# Supplementary Note: Sequential Mutation of a Nanobody Against a DUF115 Domain-Containing Protein

The target was a DUF115 domain-containing protein from Actinomycetes, and the binder was a nanobody. Both chains are numbered sequentially from their first residue as shown, not by an antibody scheme.

Target sequence: MEVNDFYWYSRQITDQLAPKISPKYRPIVLASGGAGAWDLAIPILVGALSKEDVVITTAEKDALRELMEFRREPLTYLEQIRTSD

Starting binder, the first reference: QVQLQESGGGLVQAGGSLRLSCAASGHTPSIREIGWFRQAPGKEREFVGAILMLFSTTSYADSVKDRFTISRDNAKNTVYLEMNNLKPEDTAVYYCAAKRLISKIRTSEKEYNYWGQGTQVTVSS

The two are predicted to dock like this:
Amino acid sequence: MEVNDFYWYSRQITDQLAPKISPKYRPIVLASGGAGAWDLAIPILVGALSKEDVVITTAEKDALRELMEFRREPLTYLEQIRTSD
Amino acid sequence: QVQLQESGGGLVQAGGSLRLSCAASGHTPSIREIGWFRQAPGKEREFVGAILMLFSTTSYADSVKDRFTISRDNAKNTVYLEMNNLKPEDTAVYYCAAKRLISKIRTSEKEYNYWGQGTQVTVSS
Repeated sequence: MEVNDFYWYSRQITDQLAPKISPKYRPIVLASGGAGAWDLAIPILVGALSKEDVVITTAEKDALRELMEFRREPLTYLEQIRTSD
Repeated sequence: QVQLQESGGGLVQAGGSLRLSCAASGHTPSIREIGWFRQAPGKEREFVGAILMLFSTTSYADSVKDRFTISRDNAKNTVYLEMNNLKPEDTAVYYCAAKRLISKIRTSEKEYNYWGQGTQVTVSS
């Protein structure tokens, strides 16, 4: 994965998943992404999904894992997210 | 690992339509992209089109734009290539291919890690 792929995919998956988190976290995620700070937006999104017990697909979780690993982020909250499939 | 199986090839008259299927099995949630390629006898394999699995974003080669459509079954791990207004120059073996790494759609076959066996499409005049 190249840096430009990271930015592009981070925007796409955030747009797809941000509607699933509450107004408590969604503006922070969207503001971070809007500023181009995807290295901040993705961990915040993952944390919100975990804390709010949002169920996502295995494909979405695996994509988030790849993005987190590209940035060498801890996977603790990510691994707690439940999948629907 | 990921395994891909194409089906739906056959003989069709020019102007006709055909729908190819690419069924994926194995570690399918990790597939990021499915691409379609084709190879006519004596020619290099060429890009036809692709779909990013998570977002359903599609891209097509200019030669098939507006005639071919890629879609997927959300409930199944299957991607379709719908081919309309077929021409004799569309005659080829059609392959589906997969990437498991996050990337933008790219037209080079070198970017794809897994390949199906191919299915023959023959368009008669």

Every structure and every verdict on binding below was computed; none was measured at the bench.

## 1. Candidate with p.Ser103Asp, p.Lys104Ala and p.Arg106Asn

The predicted binding call for p.Ser103Asp, p.Lys104Ala and p.Arg106Asn together against the target was a large loss, and the starting binder remained the reference. All three residues lie in CDR3. In the reference, the backbone of binder Ser103 hydrogen-bonded to target Tyr9, the backbone of Lys104 hydrogen-bonded to target Asp5, and the Arg106 side chain formed salt bridges with target Glu2 and Asp5. The model could not place the triple mutant reliably, so no replacement contacts can be described. The set removed two positive charges and added a negative one opposite an acidic patch, which probably hurt, although the three mutations cannot be separated.

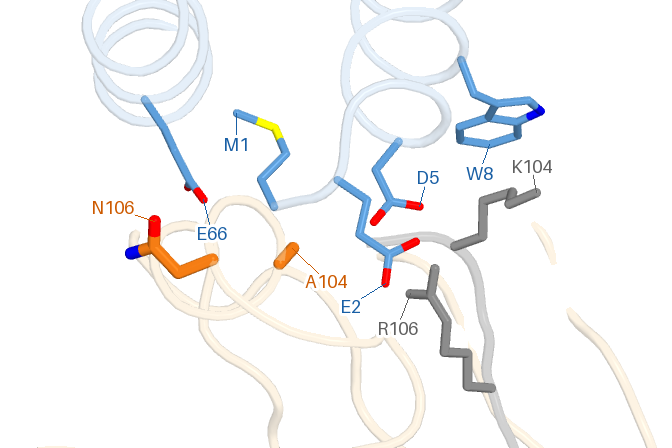
Close-up of p.Lys104Ala and p.Arg106Asn, with the variant laid onto the earlier design's pose; old side chains are gray, new ones orange, and target residues, including Glu2, Asp5 and Trp8, blue. Each close-up shows one of several predicted models, with close polar atoms joined by dashes; some don't hold up in repeat predictions, and the text doesn't count them.

## 2. Candidate with p.Leu52Thr, p.Phe55Tyr and p.Leu101Phe

Bearing the p.Leu52Thr, p.Phe55Tyr and p.Leu101Phe substitutions, the binder was predicted to bind the target far less strongly, and the reference was unchanged. Leu52 and Phe55 sit in CDR2. Leu52 packed against target Trp8, while Phe55 covered target Trp8, Tyr9, Gln12 and Ile13. Leu101, in CDR3, made only marginal contact with target Glu66. No trustworthy binding pose emerged for the variant. Two of the mutations put hydroxyl groups into a largely hydrophobic contact, a plausible cost, but the share of each mutation is unknown.

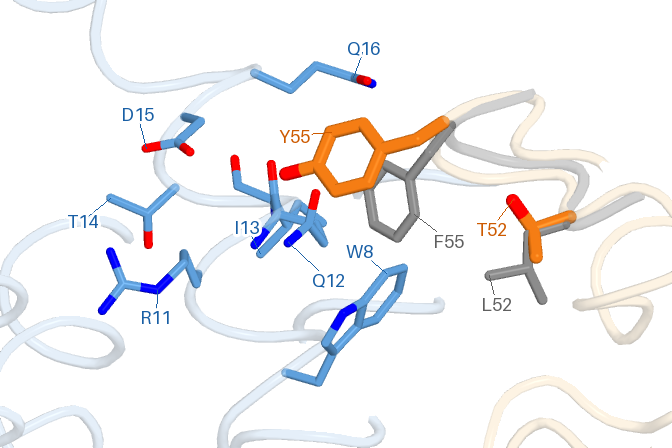
Close-up of p.Leu52Thr and p.Phe55Tyr, with the variant laid onto the earlier design's pose, near target Trp8, Gln12, Ile13 and Gln16.

## 3. Candidate with p.Leu52Val

Engineered into the reference, the p.Leu52Val mutation was predicted to tighten binding to the target, and this candidate became the new reference. Leu52 had rested on target Trp8 alone. Val52 kept that contact and also reached target Tyr9. The side chain stayed hydrophobic while becoming shorter and branched closer to the backbone, a shape that may sit more snugly between the two aromatic residues.

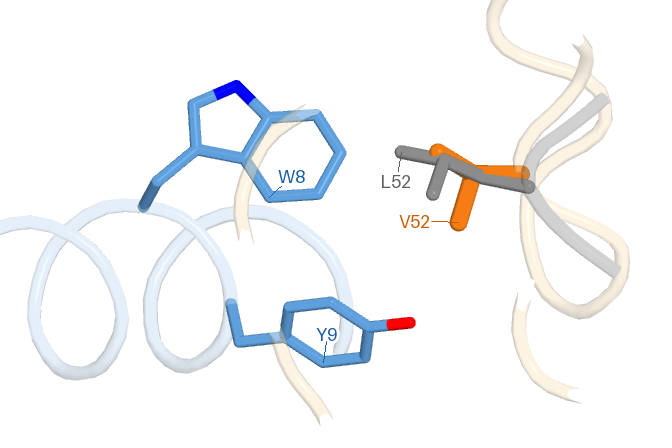
Close-up of p.Leu52Val beside target Trp8 and Tyr9.

## 4. Candidate with p.Ile102Tyr

For p.Ile102Tyr on the target, the prediction was a probable impairment, and the Val52 binder stayed the reference. Ile102, in CDR3, packed against target Met1, Tyr9, Ala63 and Glu66. Tyr102 retained the last three but lost Met1. The neighboring Ser103 gained a backbone hydrogen bond to target Tyr9, which evidently did not compensate in the prediction. The lost hydrophobic contact with Met1 is the likeliest reason visible in the model.

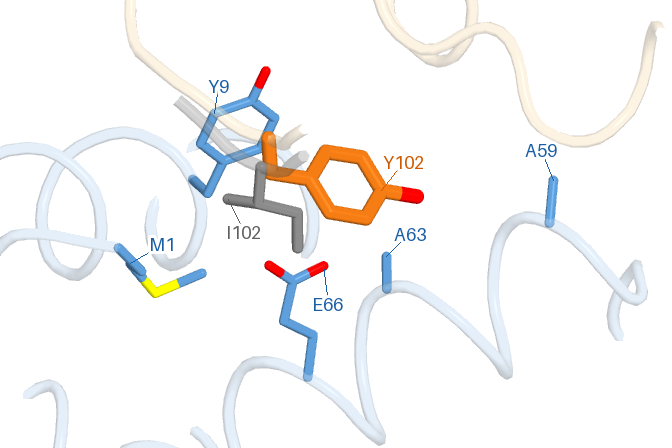
Close-up of p.Ile102Tyr among target Met1, Tyr9, Ala59, Ala63 and Glu66.

## 5. Candidate with p.Val52Met

The predicted binding call for p.Val52Met against the target was a large loss, and Val52 was kept in the reference. In CDR2, Val52 packed on target Trp8 and Tyr9. With methionine there, the complex could no longer be modelled with confidence. Both side chains are hydrophobic, so polarity does not account for the result. Methionine's greater length and flexibility may suit this site poorly.

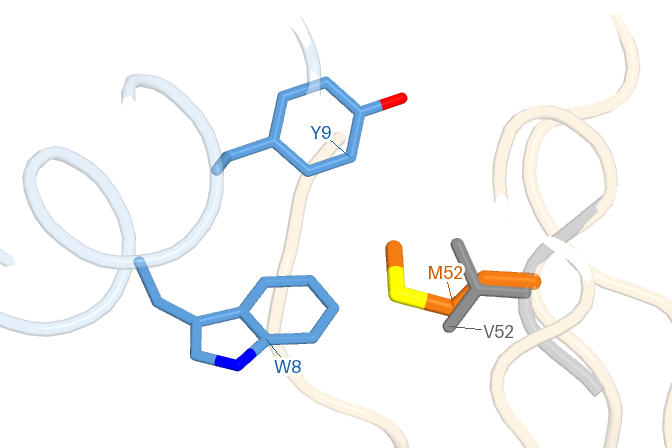
Close-up of p.Val52Met beside target Trp8 and Tyr9.

## 6. Candidate with p.Thr57Ile and p.Ser103Ala

Bearing the p.Thr57Ile and p.Ser103Ala substitutions, the binder was predicted to bind the target far less strongly, and neither mutation was carried forward. Thr57, at the CDR2 end of the interface, packed on target Trp8. Ser103, in CDR3, lay at the margin of target Asp5, Trp8 and Tyr9. The altered interface was not resolved with any certainty. Each mutation removed a hydroxyl group, so lost polarity may have contributed, but the pair does not show which position mattered more.

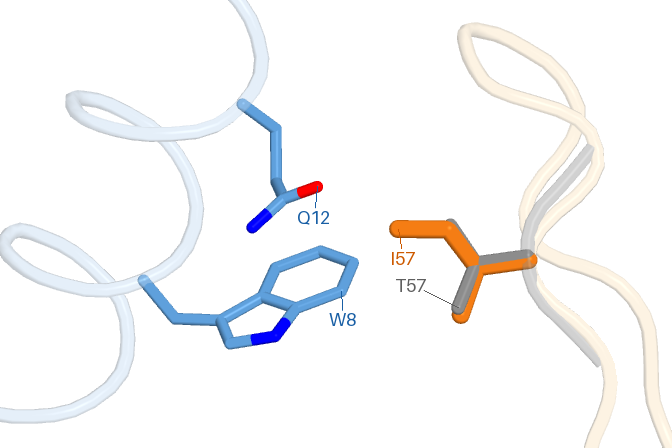
Close-up of p.Thr57Ile, with the variant laid onto the earlier design's pose, near target Trp8 and Gln12.

## 7. Candidate with p.Phe55Gly, p.Ile102Met and p.Ser103Asp

Engineered into the reference, the p.Phe55Gly, p.Ile102Met and p.Ser103Asp mutations were together predicted to loosen binding to the target severely, and the reference stood. Phe55 packed across target Trp8, Tyr9, Gln12, Ile13 and Gln16. Ile102 filled the space beside target Met1, Tyr9, Ala63 and Glu66, and Ser103 lay near target Asp5. The model gave no dependable arrangement for the replacements. Glycine has no side chain with which to replace the broad phenylalanine contact, a probable contributor, though the other two mutations may also have done harm.

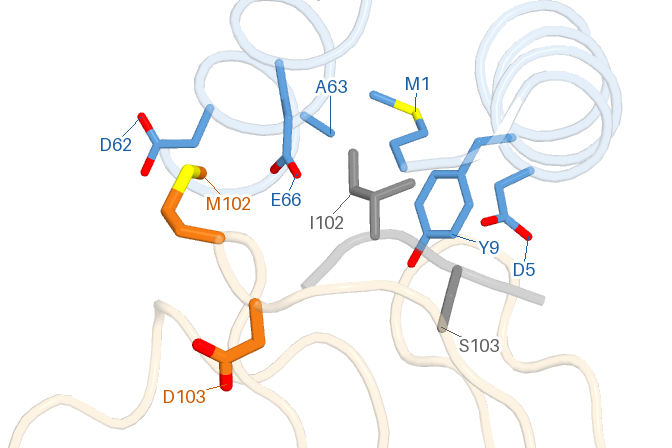
Close-up of p.Ile102Met and p.Ser103Asp, with the variant laid onto the earlier design's pose, near target Met1, Asp5, Tyr9 and Glu66.

## 8. Candidate with p.Pro29Ala and p.Glu111Tyr

For p.Pro29Ala with p.Glu111Tyr on the target, the prediction was a probable improvement, and both mutations entered the new reference. Pro29, in CDR1, had come only loosely near target Ala59, and Ala29 had no lasting contact. Glu111, in CDR3, touched nothing on the target consistently, and neither did Tyr111. The contacts therefore do not explain the gain, and the two mutations were not tested apart.

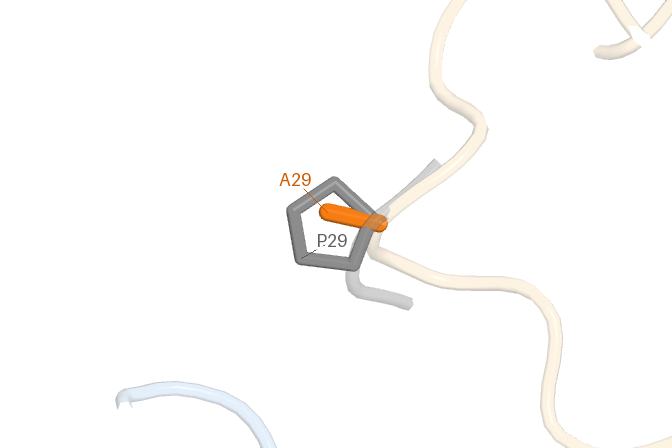
Close-up of p.Pro29Ala, where no target residue is close enough to be drawn.

## 9. Candidate with p.Ile102Tyr

The predicted binding call for p.Ile102Tyr against the target, now in the Ala29 and Tyr111 background, was a large loss, and Ile102 was retained. Tyr102 again kept target Tyr9, Ala63 and Glu66 and again lost Met1. Its side chain gained a hydrogen bond to the backbone of target Ala59. Elsewhere, binder Arg32 in CDR1 lost its salt bridge with target Glu66. Losing both the Met1 contact and that charge pairing probably outweighed the new hydrogen bond.

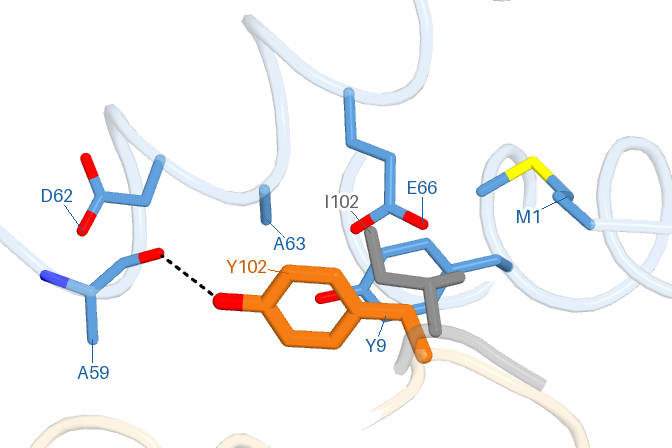
Close-up of p.Ile102Tyr among target Met1, Tyr9, Ala59, Asp62, Ala63 and Glu66.

## 10. Candidate with p.Ile102Tyr, p.Ser103Thr and p.Lys104Gly

Bearing the p.Ile102Tyr, p.Ser103Thr and p.Lys104Gly substitutions, the binder was predicted to bind the target far less strongly, and the reference did not change. Tyr102 once more gave up target Met1. Ser103 had packed on target Asp5, whereas Thr103 made only glancing contact with Asp5 and Tyr9. Lys104 had used its backbone to hydrogen-bond to Asp5 while also packing on target Trp8; Gly104 instead made a backbone hydrogen bond to Tyr9. Binder Glu33 also gained a hydrogen bond to Tyr9. The new polar contacts apparently did not repay the lost packing, though the mutations' effects remain entangled.

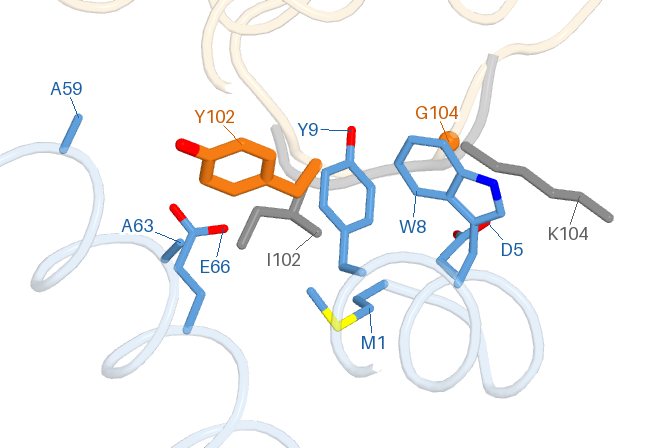
Close-up of p.Ile102Tyr and p.Lys104Gly near target Met1, Asp5, Trp8, Tyr9 and Glu66.

## 11. Candidate with p.Val52His, p.Thr57Phe and p.Ser103Thr

Engineered into the reference, the p.Val52His, p.Thr57Phe and p.Ser103Thr mutations were together predicted to loosen binding to the target by a wide margin, and all three were dropped. Val52 had packed on target Trp8 and Tyr9, Thr57 on Trp8, and Ser103 on Asp5. How the new side chains would meet the target remained unclear in the model. Histidine is more polar than valine and phenylalanine much larger than threonine, so a poorer fit around Trp8 is plausible, but no single mutation can be blamed.

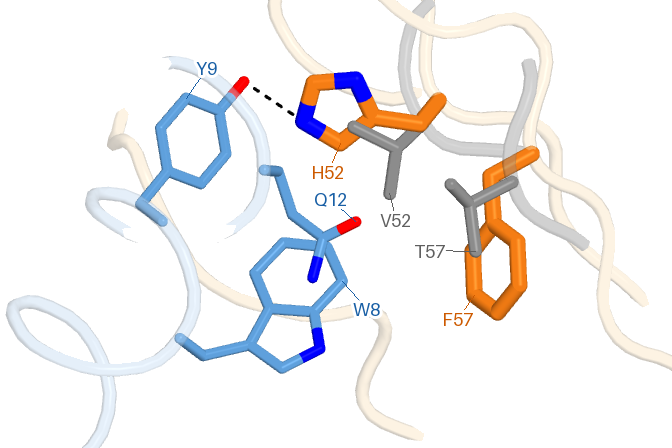
Close-up of p.Val52His and p.Thr57Phe near target Trp8, Tyr9 and Gln12.

## 12. Candidate with p.Lys104Gly

For p.Lys104Gly on the target, the prediction was a probable impairment, and Lys104 stayed in the reference. This CDR3 lysine combined a backbone hydrogen bond to target Asp5 with side-chain packing on target Trp8. Gly104 kept only faint contact with Asp5 and Tyr9. Without a side chain, glycine could not replace the packing on Trp8, and the positive charge near Asp5 was gone as well. Here the mutation was tested alone, so the predicted loss belongs to position 104.

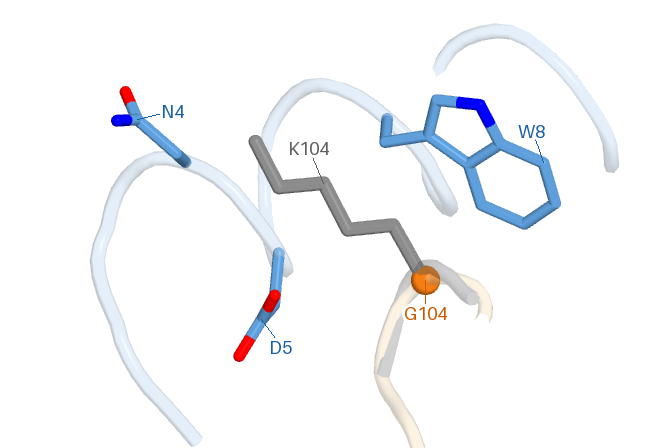
Close-up of p.Lys104Gly near target Asn4, Asp5 and Trp8.

## 13. Candidate with p.Arg32Tyr, p.Val52Phe and p.Ser103Phe

The predicted binding call for p.Arg32Tyr, p.Val52Phe and p.Ser103Phe together against the target was a large loss, and the reference was left as it was. Arg32 had formed a salt bridge with target Glu66, Val52 had packed on target Trp8 and Tyr9, and Ser103 had packed on target Asp5. The variant yielded no interface clear enough to interpret. Tyrosine cannot replace arginine's positive charge opposite Glu66, which may have contributed alongside the two bulky phenylalanines.

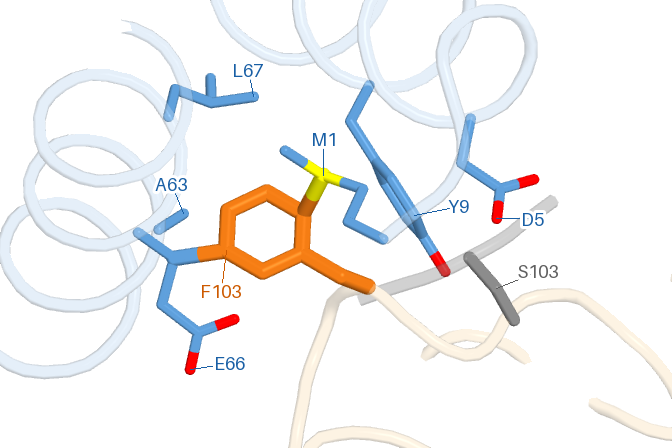
Close-up of p.Ser103Phe near target Met1, Asp5, Tyr9, Ala63, Glu66 and Leu67.

## 14. Candidate with p.Arg32Lys, p.Met53Leu and p.Ile102Tyr

Bearing the p.Arg32Lys, p.Met53Leu and p.Ile102Tyr substitutions, the binder was predicted to bind the target more strongly, and all three mutations were carried into the new reference. Arg32 gave up its salt bridge with target Glu66, and Lys32 only grazed target Tyr9. Position 53, in CDR2, had no steady target contact before or after. Tyr102 packed on target Met1, Tyr9, Ala63 and Glu66, the same four residues as Ile102. Retaining Met1 set this tyrosine apart from its earlier appearances and may be why it was tolerated here. The gain belongs to the combination, since none of its parts was shown to cause it.

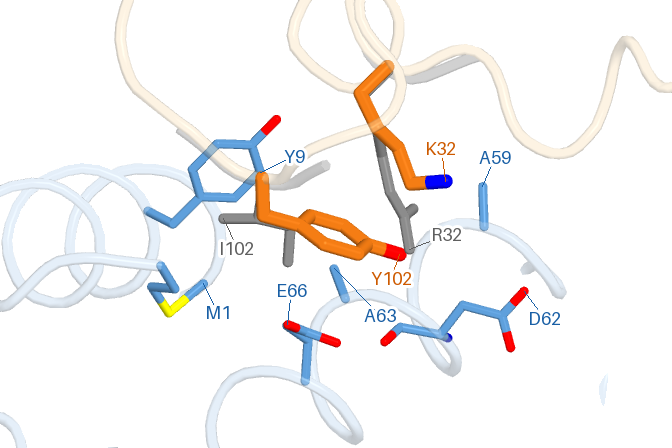
Close-up of p.Arg32Lys and p.Ile102Tyr among target Met1, Tyr9, Ala59, Asp62, Ala63 and Glu66.

## 15. Candidate with p.Leu54Phe, p.Phe55Trp and p.Ser103Phe

Engineered into the reference, the p.Leu54Phe, p.Phe55Trp and p.Ser103Phe mutations were together predicted to loosen binding to the target greatly, and none was kept. Leu54, in CDR2, packed on target Ala59 and Glu60. Phe55 spanned target Trp8, Tyr9, Gln12, Ile13 and Gln16, and Ser103 rested on target Asp5. The mutated loops had no settled position in the model. All three replacements were larger than the originals, so crowding is a reasonable inference, without showing which one was at fault.

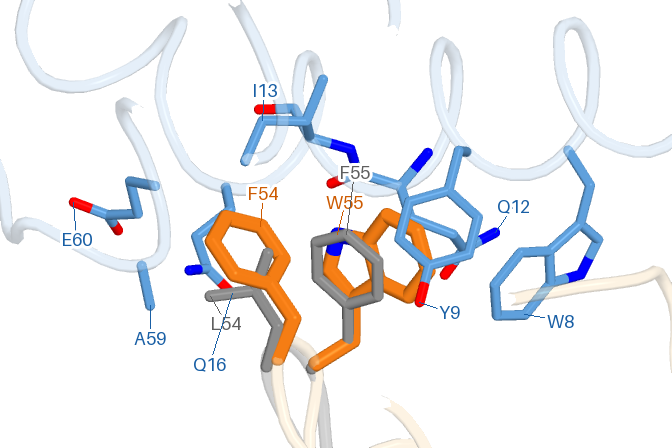
Close-up of p.Leu54Phe and p.Phe55Trp, with the variant laid onto the earlier design's pose, near target Trp8, Tyr9, Ile13, Ala59 and Glu60.

## 16. Candidate with p.Phe55Asp

For p.Phe55Asp on the target, the prediction was a probable and severe impairment, and Phe55 remained in the reference. The phenylalanine packed on target Trp8, Tyr9, Gln12, Ile13 and Gln16, the widest contact of any CDR2 residue. With aspartate, the model lost confidence in the binding arrangement. A small, negatively charged side chain is a poor substitute for an aromatic ring against Trp8, Tyr9 and Ile13. As a single mutation, this ties the predicted loss directly to position 55.

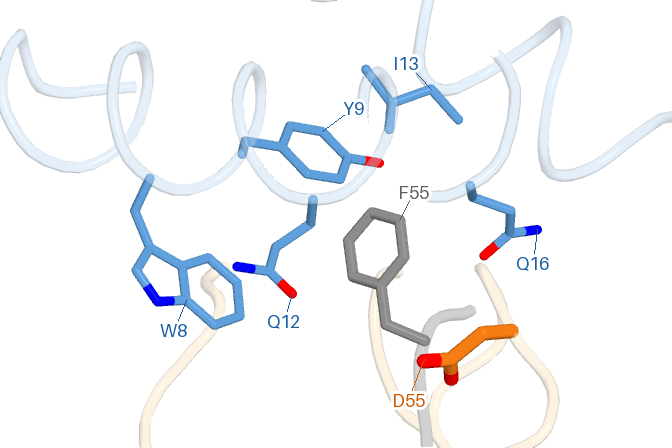
Close-up of p.Phe55Asp among target Trp8, Tyr9, Gln12, Ile13 and Gln16.

## 17. Candidate with p.Arg100Thr

The predicted binding call for p.Arg100Thr against the target was a gain, and the candidate became the reference. Neither Arg100 nor Thr100, in CDR3, held a steady contact with the target. The one reported gain was distant: the backbone of binder Leu54 hydrogen-bonded to target Gln16. That bond may have helped, but the contacts do not show how a change at position 100 would have produced it.

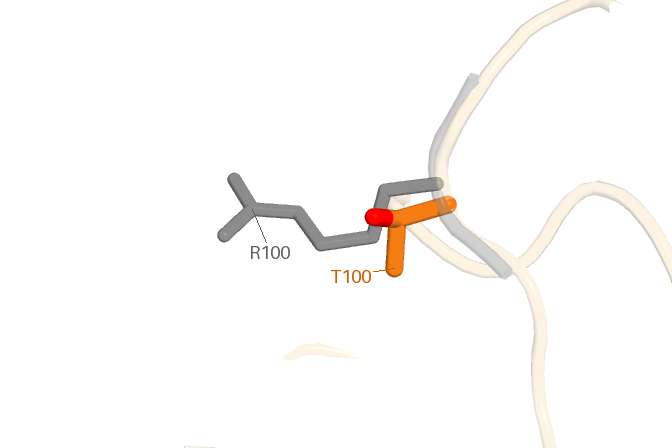
Close-up of p.Arg100Thr, where no target residue is close enough to be drawn.

## Final design

The last reference was the overall best, and its predicted binding was far stronger than that of the starting binder. It carried p.Pro29Ala, p.Arg32Lys, p.Leu52Val, p.Met53Leu, p.Arg100Thr, p.Ile102Tyr and p.Glu111Tyr.

Final binder: QVQLQESGGGLVQAGGSLRLSCAASGHTASIKEIGWFRQAPGKEREFVGAIVLLFSTTSYADSVKDRFTISRDNAKNTVYLEMNNLKPEDTAVYYCAAKTLYSKIRTSEKYYNYWGQGTQVTVSS

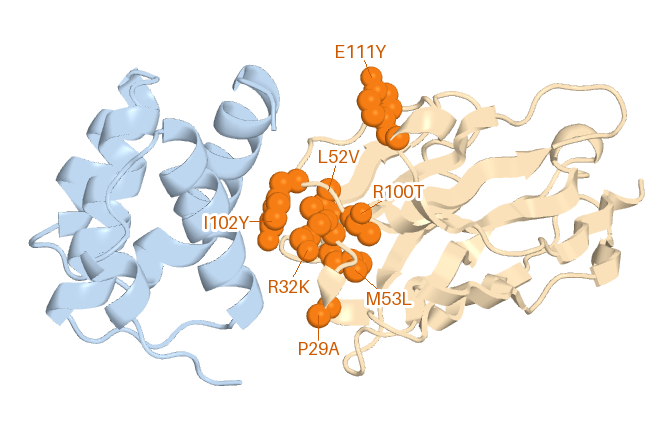
The whole final complex, with the target in pale blue, the binder in pale orange, and the side chains that differ from the start as orange spheres.

## What this target wants from a binder

The predictions favor a hydrophobic CDR2 surface against the target helix containing Trp8, Tyr9, Gln12, Ile13 and Gln16. Position 55 needs phenylalanine: aspartate alone was severely unfavorable, and tyrosine, glycine and tryptophan appeared only in losing combinations. Position 52 favors compact valine over leucine. Methionine alone failed there, while threonine, histidine and phenylalanine failed in company. Leu54 and Thr57 also contribute contacts, and their larger replacements appeared only in losing sets.

In CDR3, position 104 favors lysine, which pairs a backbone hydrogen bond to Asp5 with packing on Trp8; glycine alone was worse. Arg106 offers a positive charge to Asp5, and its only replacement, asparagine, fell within a losing triple. Ser103 is best left alone, although its mutations were never isolated. Position 102 should cover Met1, Tyr9, Ala63 and Glu66. Isoleucine did so, whereas tyrosine was favored only alongside Arg32Lys and Met53Leu, where it kept Met1.

The main things to avoid are charge or lost bulk at position 55, a long flexible side chain at position 52, and loss of the lysine side chain at position 104. Changes away from direct contact, at positions 29 and 111 together and at position 100, were also predicted to help, for reasons the contacts leave open.